# Designing a nanobody against a DUF1462 family protein

How does a binder grip a site that mixes an exposed strand, greasy side chains and charged helices? Backbone groups need hydrogen bonds, hydrophobic surfaces need cover, and charges need partners if they give up water. Our target, a DUF1462 family protein from Syntrophomonadaceae, poses all three problems.

Target sequence: MTDERVLVEVFNGTQVPSGCDCTSCPSASGCGPATSQQEMANKLTEDLREAFGSQVEVRYIDVDKEGLDNYPVMSQVLQRGYPYPITVINGEPRYAGGIMVAEVKQSITQILGKQE

Starting nanobody: QVQLQESGGGLVQAGGSLRLTCALSERTISSYNLGWFRQPPGKEREFVASLDGYSGITHYTDSVKGRFTISRDNAENTLYLQMNSLKTEDTAVYYCAADRIVVPPGGGIYDYWGQGTQVTVSS

The predicted pose of the binder on its target:
């Protein structure tokens, strides 16, 4: 049995790296109510903790508050045109453009199955 | 970095079946969002099916549901598209593609592409 936890990070915001084309930037969609994205992130957190308990840790990162300077991989993902929100599992970006609860749960199940 | 190579295309009569194969150069097929796309003659490339290598969840475009099946063999590091009940409108160059990021509903930007394999369905 391993003590390693799966880290899930949800990045959300309107900030994009320089060089992003305004027509391809998610900034207009990010001007909507932030509470609906936060509520979906909270639901993801609740669902993952119900399913996996302490084997998973979930963090929500508000990019507009924290900026992109400490997240160079996220800058690269955004430059490719992927829209917020972006879900990162164990440091690797895996999902973009929505909070995909079922897919994330299945991904964690696969990761935990390999660790045991 | 991953390289993709399609095979299994050819000429088939309507109502027939073909199985396309996509070989990946890397041994970690389960670390990719995998997809099949097709480009019919004179049209833009369109989505056919996807398989999220992490979750195992699949998606299909409506016109192929019930007829096509996307699957994989992790030991052989290979993606498949089983195409049954083929129709002339299925005639296209078929491409496999891979990416590490999934975008709903099973789409993506797909950074890695194969060269394509021709499927021709005759009446």
């Amino acid at each position: 049995m391993t003590d390693e936890r799966v880290l899930v990070e949800v990045f959300n915001g309107t900030q994009v790296p320089s060089g992003c084309d305004c027509t391809s930037c998610p900034s207009a969609s990010g001007c909507g109510p932030a509470t609906s994205q936060q509520e979906m992130a909270n639901k993801l957190t609740e669902d993952l903790r119900e399913a996996f308990g302490s084997q998973v840790e979930v963090r929500y990162i508000d990019v507009d508050k924290e900026g992109l300077d400490n997240y160079p991989v996220m800058s690269q993902v955004l430059q490719r045109g992927y829209p917020y929100p972006i879900t990162v599992i164990n440091g690797e970006p895996r999902y973009a453009g929505g909070i995909m609860v079922a897919e994330v749960k299945q991904s964690i199940t696969q990761i935990l199955g390999k660790q045991e | 970095q991953v390289q993709l190579q399609e095979s299994g295309g050819g000429l088939v009569q309507a109502g027939g079946s073909l199985r396309l194969t996509c070989a990946l150069s890397e041994r970690t097929i389960s670390s990719y969002n995998l997809g099949w796309f097709r480009q019919p003659p004179g049209k833009e490339r369109e989505f056919v099916a996807s398989l999220d290598g992490y979750s195992g969840i699949t998606h299909y475009t409506d016109s192929v549901k019930g007829r096509f099946t996307i699957s994989r063999d992790n030991a052989e590091n290979t993606l498949y598209l089983q195409m049954n009940s083929l129709k002339t409108e299925d005639t296209a160059v078929y491409y496999c593609a891979a990416d590490r990021i999934v975008v709903p509903p099973g789409g993506g930007i797909y950074d890695y592409w194969g060269q394509g394999t021709q499927v021709t369905v005759s009446s």

Every structure here is modelled, and every verdict on binding is a prediction from those models, not a measurement.

Numbering is sequential along each chain, and residues belong to the binder unless marked as the target's. At the start, the CDR3 loop runs along target residues P93 to A96 and reaches target R80 and Y82, while CDR2 faces target Y95 and E103. Each variant is built from, and compared with, the best design so far, called the parent.

## D to N at position 52, I to W at position 101

Should we expect this variant to be a downgrade from the parent?

Result: Yes, a large predicted downgrade. In the parent, D52 hydrogen-bonds to target Y95, and I101 nestles among target V77, Y82 and P93 to Y95. The variant has no reliable pose. Tryptophan may be too bulky there, though the two changes are not separated.

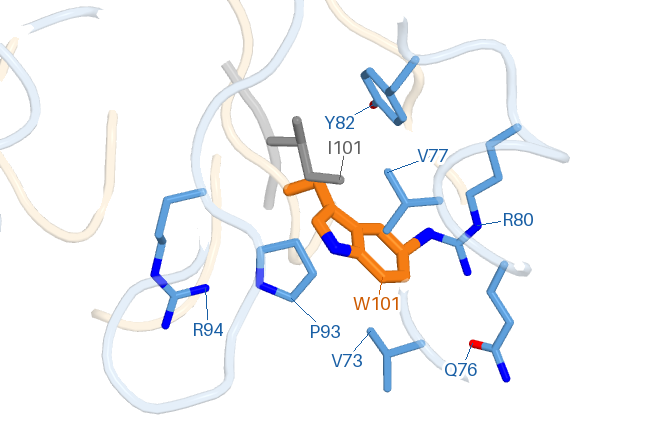
I to W at position 101 near target V77, Y82 and P93, with the old side chain gray, the new one orange and target residues blue. These views use one predicted model apiece and draw its polar contacts as dashes; a bond that most other predictions lack is treated as absent in the text.

## D to T at position 52, D to Y at position 99

What happens to binding when both aspartates are replaced?

Result: Predicted binding deteriorates. The hydrogen bonds from D52 to target Y95 and from D99 to target Y82 disappear, and neither replacement finds a lasting partner. The binder shifts, and S30 and S55 lose their contacts too.

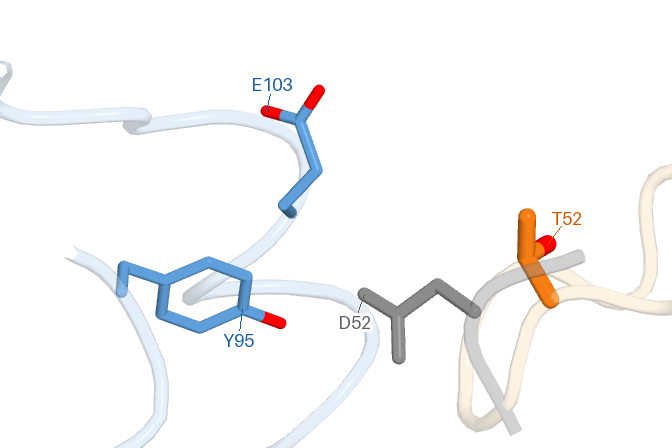
D to T at position 52 beside target Y95 and E103.

## S to R at position 55, H to Q at position 59

Can these CDR2 changes be regarded as beneficial?

Result: No, they are predicted to be highly detrimental. In the parent, S55 rests against target E103 and Q106, and H59 grazes target E103. The variant cannot be placed with confidence. Arginine seems a natural partner for glutamate, but it may not fit where serine does.

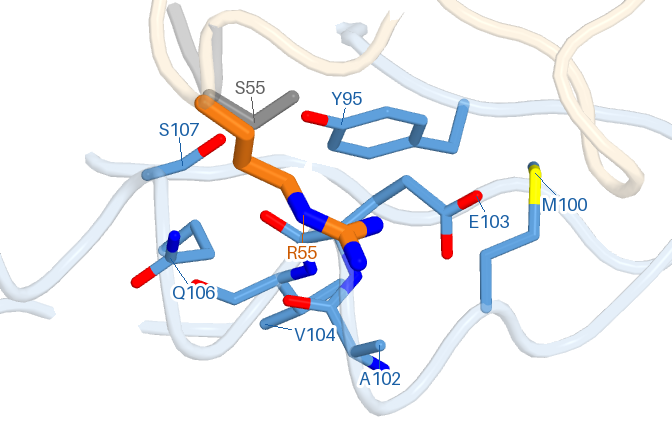
S to R at position 55, laid onto the parent's pose, near target E103 and Q106.

## V to W at position 103, P to F at position 104

Is this more aromatic version a better binder than the parent?

Result: No, it is predicted to be poorer. V103 touches target Y82, and W103 adds target G81 and P83. F104 keeps proline's contact with target M100 but trades target G97 for a backbone hydrogen bond to target A96. S30 loses its bond to target K114. These contacts do not readily explain the decline.

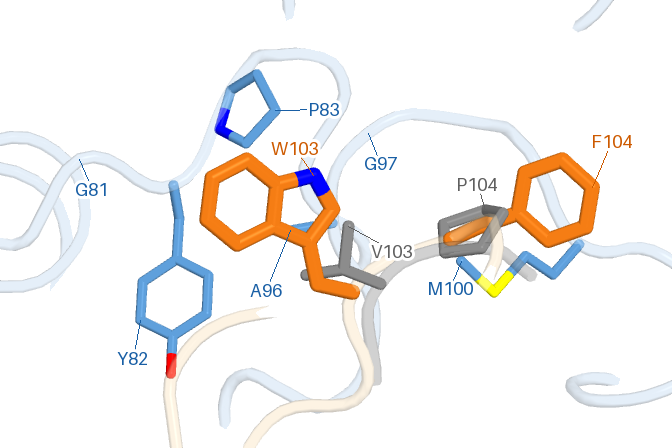
V to W at position 103 and P to F at position 104 near target Y82 and M100.

## I to Y at position 57, V to S at position 103, I to L at position 109

Do these changes favour or disfavour binding?

Result: They favour predicted binding, and this variant becomes the parent. Y57 covers target A102 as well as E103, L109 keeps isoleucine's contacts with target R80 to Y82, and S103 largely withdraws from target Y82, against which D99 now settles. S30 loses its bond to target K114. Broader cover of the helix may help, but no single change can claim the gain.

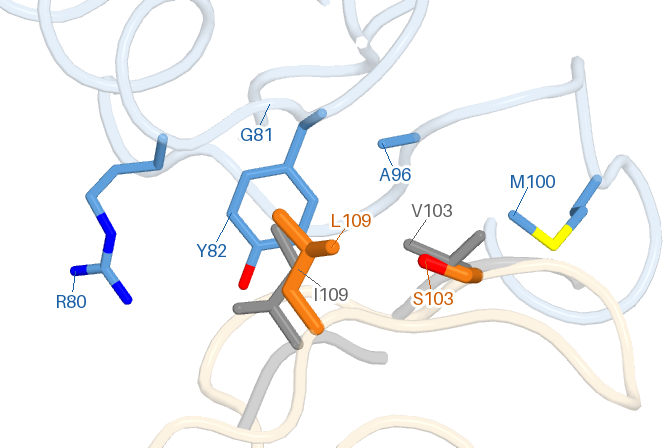
I to L at position 109 and V to S at position 103 near target R80, G81 and Y82.

## V to P at position 102, P to T at position 104, L to M at position 109

Should this CDR3 variant be considered a downgrade?

Result: Yes, a severe one is predicted, with no trustworthy pose. In the parent, V102 forms backbone hydrogen bonds with target R94 and A96, while P104 and L109 cover neighbouring target loops. Proline has no backbone NH, so it plausibly breaks the strand pairing, although the other changes may contribute.

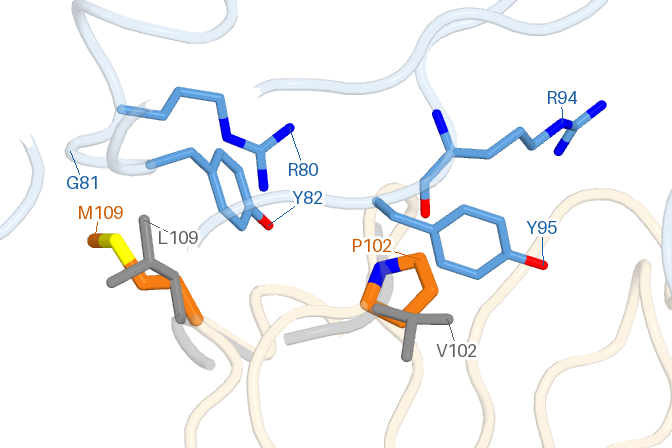
V to P at position 102 and L to M at position 109 near target Y82, R94 and Y95.

## R to Q at position 100, V to Y at position 102

What happens to binding when CDR3 carries this pair?

Result: Predicted binding deteriorates sharply. R100 only brushes target P93 and R94 in the parent, whereas V102 lies against target Y95. That makes the tyrosine the likelier cause, but the variant gives no dependable structure to inspect.

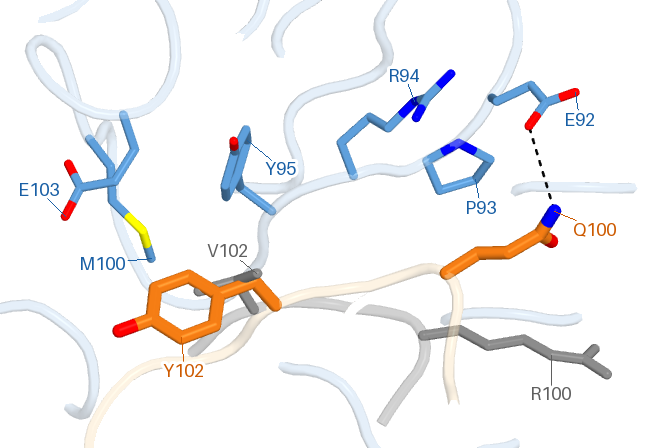
R to Q at position 100 and V to Y at position 102 along target E92 to Y95.

## V to Y at position 102, G to Y at position 107

Can these two tyrosines be regarded as beneficial?

Result: No, the computed effect is strongly detrimental. Y102 retains valine's backbone bonds and its contact with target Y95, and also reaches target M100. Y107, like the glycine, finds no stable partner, and L109 gains a backbone bond to target Y82. The contacts leave the loss unexplained.

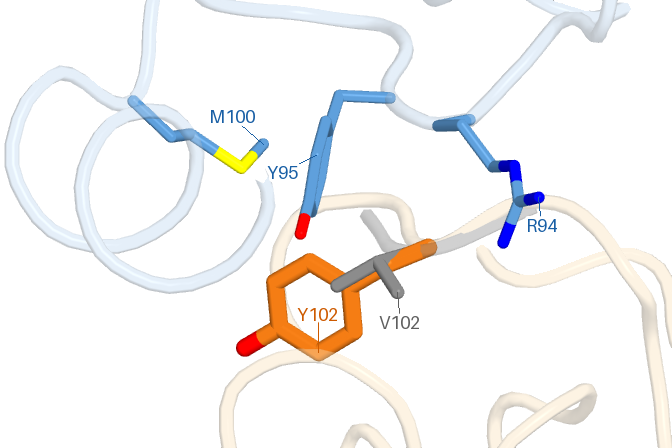
V to Y at position 102 near target R94, Y95 and M100.

## Y to F at position 57, P to R at position 104

Is this version a better binder than the parent?

Result: No, they are predicted to be on par, so the parent stays. F57 adds target Q106 to the tyrosine's contacts. R104 keeps target M100, leaves target G97 and forms a salt bridge with target E103. The cost of desolvating and ordering arginine may cancel that attraction.

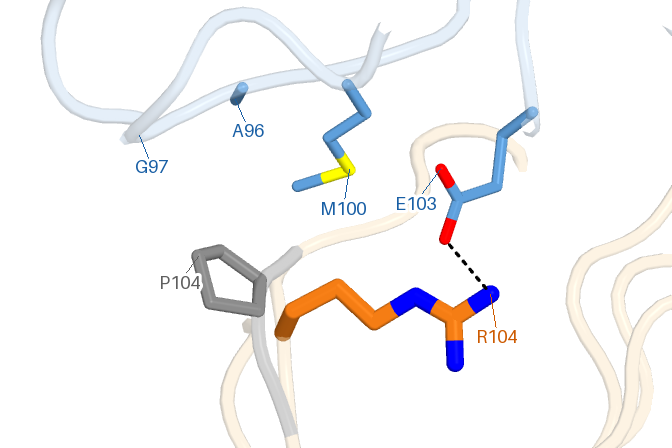
P to R at position 104 near target G97, M100 and E103.

## D to N at position 52, R to Q at position 100

Does exchanging these charges for amides favour or disfavour binding?

Result: In the prediction it does neither, and the parent stays. N52 keeps aspartate's hydrogen bond to target Y95 and adds one to target E103, since an amide can donate where a carboxylate cannot. Q100, like arginine, only skims target P93 and R94.

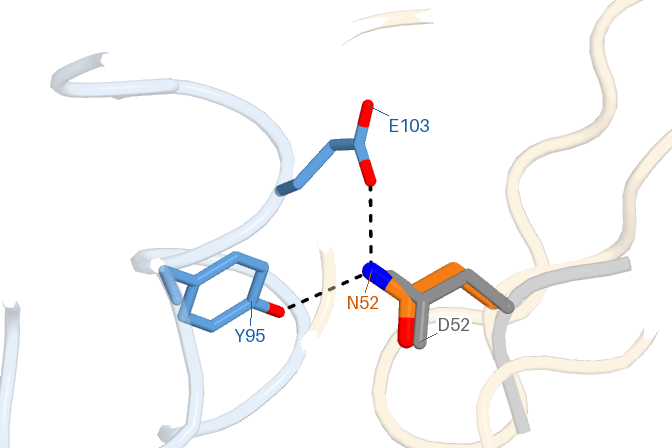
D to N at position 52 beside target Y95 and E103.

## D to N at position 52, R to Q at position 100, V to Y at position 102

Should we count this combination as a downgrade?

Result: Yes, a predicted downgrade. N52 loses the bond to target Y95, Q100 gains one to target E92, and Y102 reaches target M100. S55 and H59 also gain bonds to target E103. Only Y102 distinguishes this variant from the previous one, so the decline traces to it, despite the added contacts.

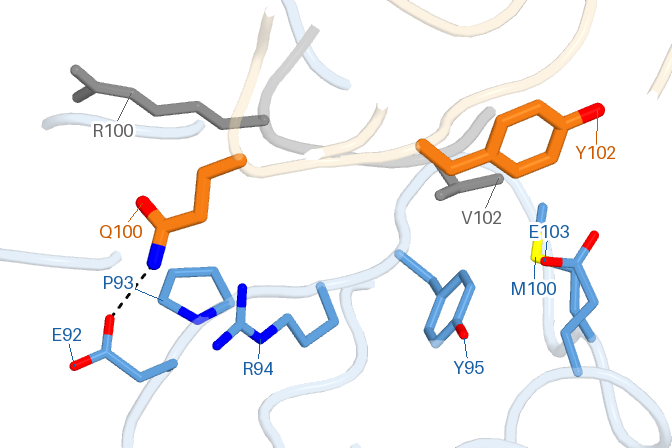
R to Q at position 100 and V to Y at position 102 near target E92, Y95 and M100.

## D to N at position 52, V to Y at position 102, G to Y at position 107

What happens to binding when asparagine accompanies both tyrosines?

Result: Modelled binding deteriorates greatly. N52 keeps the bond to target Y95, Y102 adds target M100, and Y107 now meets target P83. However, I101 lets go of target A96 and L109 of target G81, which may mean that CDR3 sits less well.

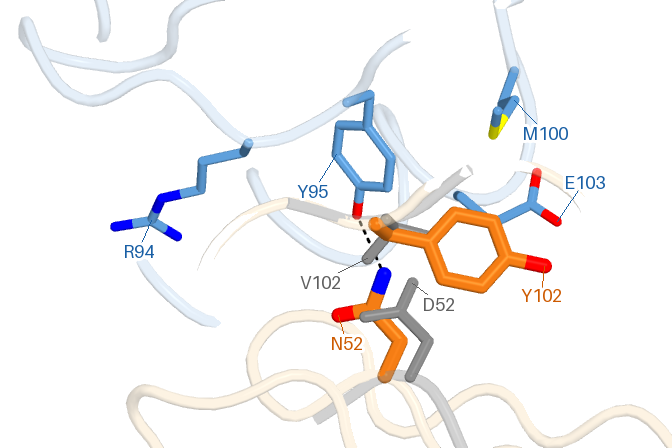
D to N at position 52 and V to Y at position 102 near target Y95 and M100.

## D to N at position 52, V to Y at position 102

Can this pair alone be regarded as beneficial?

Result: No, it is predicted to be very detrimental. N52 bonds to target E103 in place of target Y95, and Y102 keeps the strand pairing while spreading onto target M100 and E103. Every Y102 variant falls behind, perhaps because compact, beta-branched valine suits this strand position better.

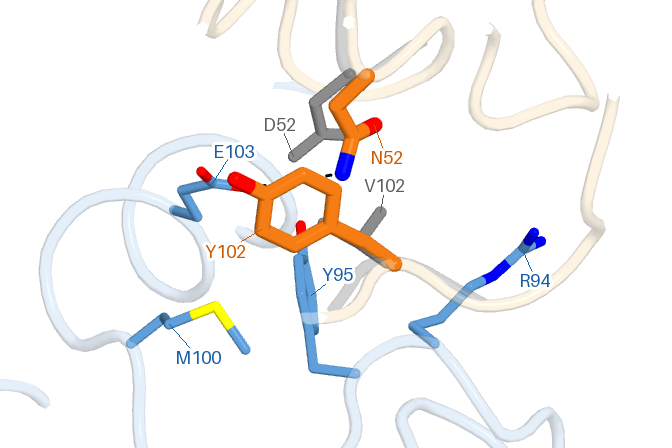
D to N at position 52 and V to Y at position 102 near target Y95 and E103.

## D to S at position 99, G to Y at position 107

Is this version a better binder than the parent?

Result: Yes, it is predicted to be better, and it becomes the parent. S99 gives up aspartate's hydrogen bond to target Y82, and D111 forms one instead. Y107 reaches target P83, which glycine does not, and S103 settles against target Y82, while I101 loses target R94 and A96. Either change, or both, could account for the gain.

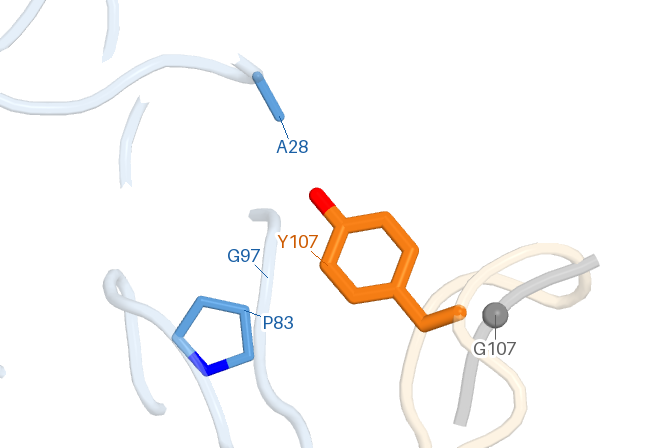
G to Y at position 107 near target A28, P83 and G97.

## D to N at position 52, G to S at position 53

Do these neighbouring CDR2 changes favour or disfavour binding?

Result: They favour computed binding, and both pass into the new parent. N52 keeps the bond to target Y95 and joins S55 and H59 in new bonds to target E103. Position 53 makes no lasting contact before or after. I101 regains target A96, while S103 and Y107 lose their packing. Removing a negative charge near glutamate may help, but N52 brings no gain in earlier combinations, so S53 or the altered parent may matter.

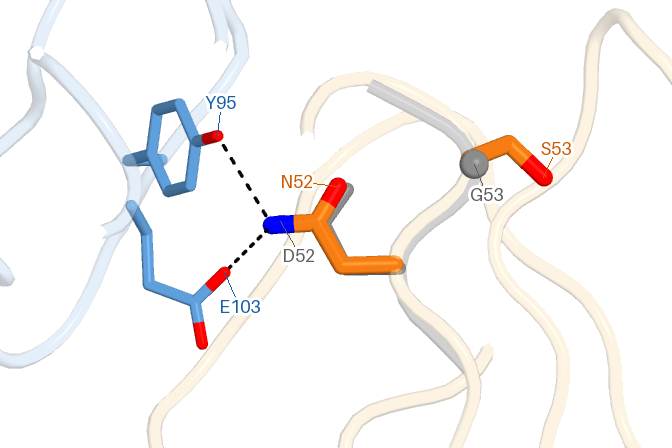
D to N at position 52 and G to S at position 53 near target Y95 and E103.

## Y to W at position 57, S to Q at position 103

Should these larger side chains be considered a downgrade?

Result: Yes, a large predicted downgrade. W57 keeps target A102 and E103 but loses target Q106. Q103 presses on target Y82 and A96, which serine only grazes, and Y54 gains a bond to target R94. Crowding is possible, but the contacts do not explain so large a loss.

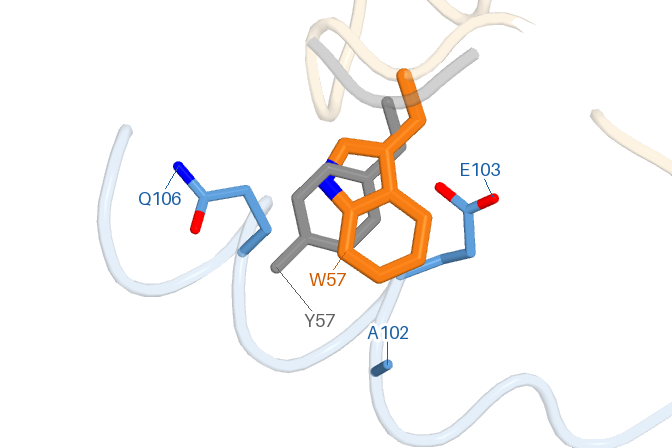
Y to W at position 57 near target A102, E103 and Q106.

## What this target wants from a binder

The best design carries N52, S53, Y57, S99, S103, Y107 and L109. It has a confidently modelled interface and is predicted to bind far better than the start.

Final sequence: QVQLQESGGGLVQAGGSLRLTCALSERTISSYNLGWFRQPPGKEREFVASLNSYSGYTHYTDSVKGRFTISRDNAENTLYLQMNSLKTEDTAVYYCAASRIVSPPGYGLYDYWGQGTQVTVSS

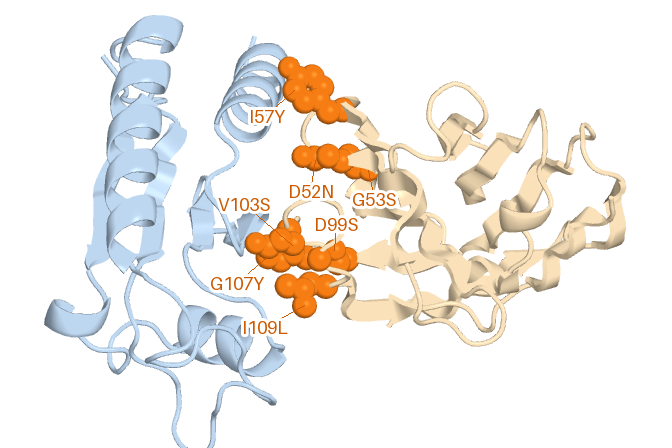
The whole final complex, with the target pale blue, the binder pale orange and side chains that differ from the start as orange spheres.

The predictions favour a CDR3 that pairs with the target's strand. V102 supplies the backbone bonds to target R94 and A96, and aliphatic I101 fills the space beside target V77 and Y82. Around them, P104 covers target G97 and M100, hydrophobic L109 covers target Y82 and P83, and acidic D111 pairs with target R80.

In CDR2, they favour neutral hydrogen-bond donors at positions 52, 55 and 59 around target E103, with Y54 against the strand and a single aromatic ring at position 57 against the helix.

They disfavour tyrosine at position 102. Proline there, tryptophan at 57, 101 or 103, and arginine at 55 also deserve caution, although each appears only alongside other changes. Extra contacts alone are a poor guide, since several variants touch more of the target yet are predicted to bind less well.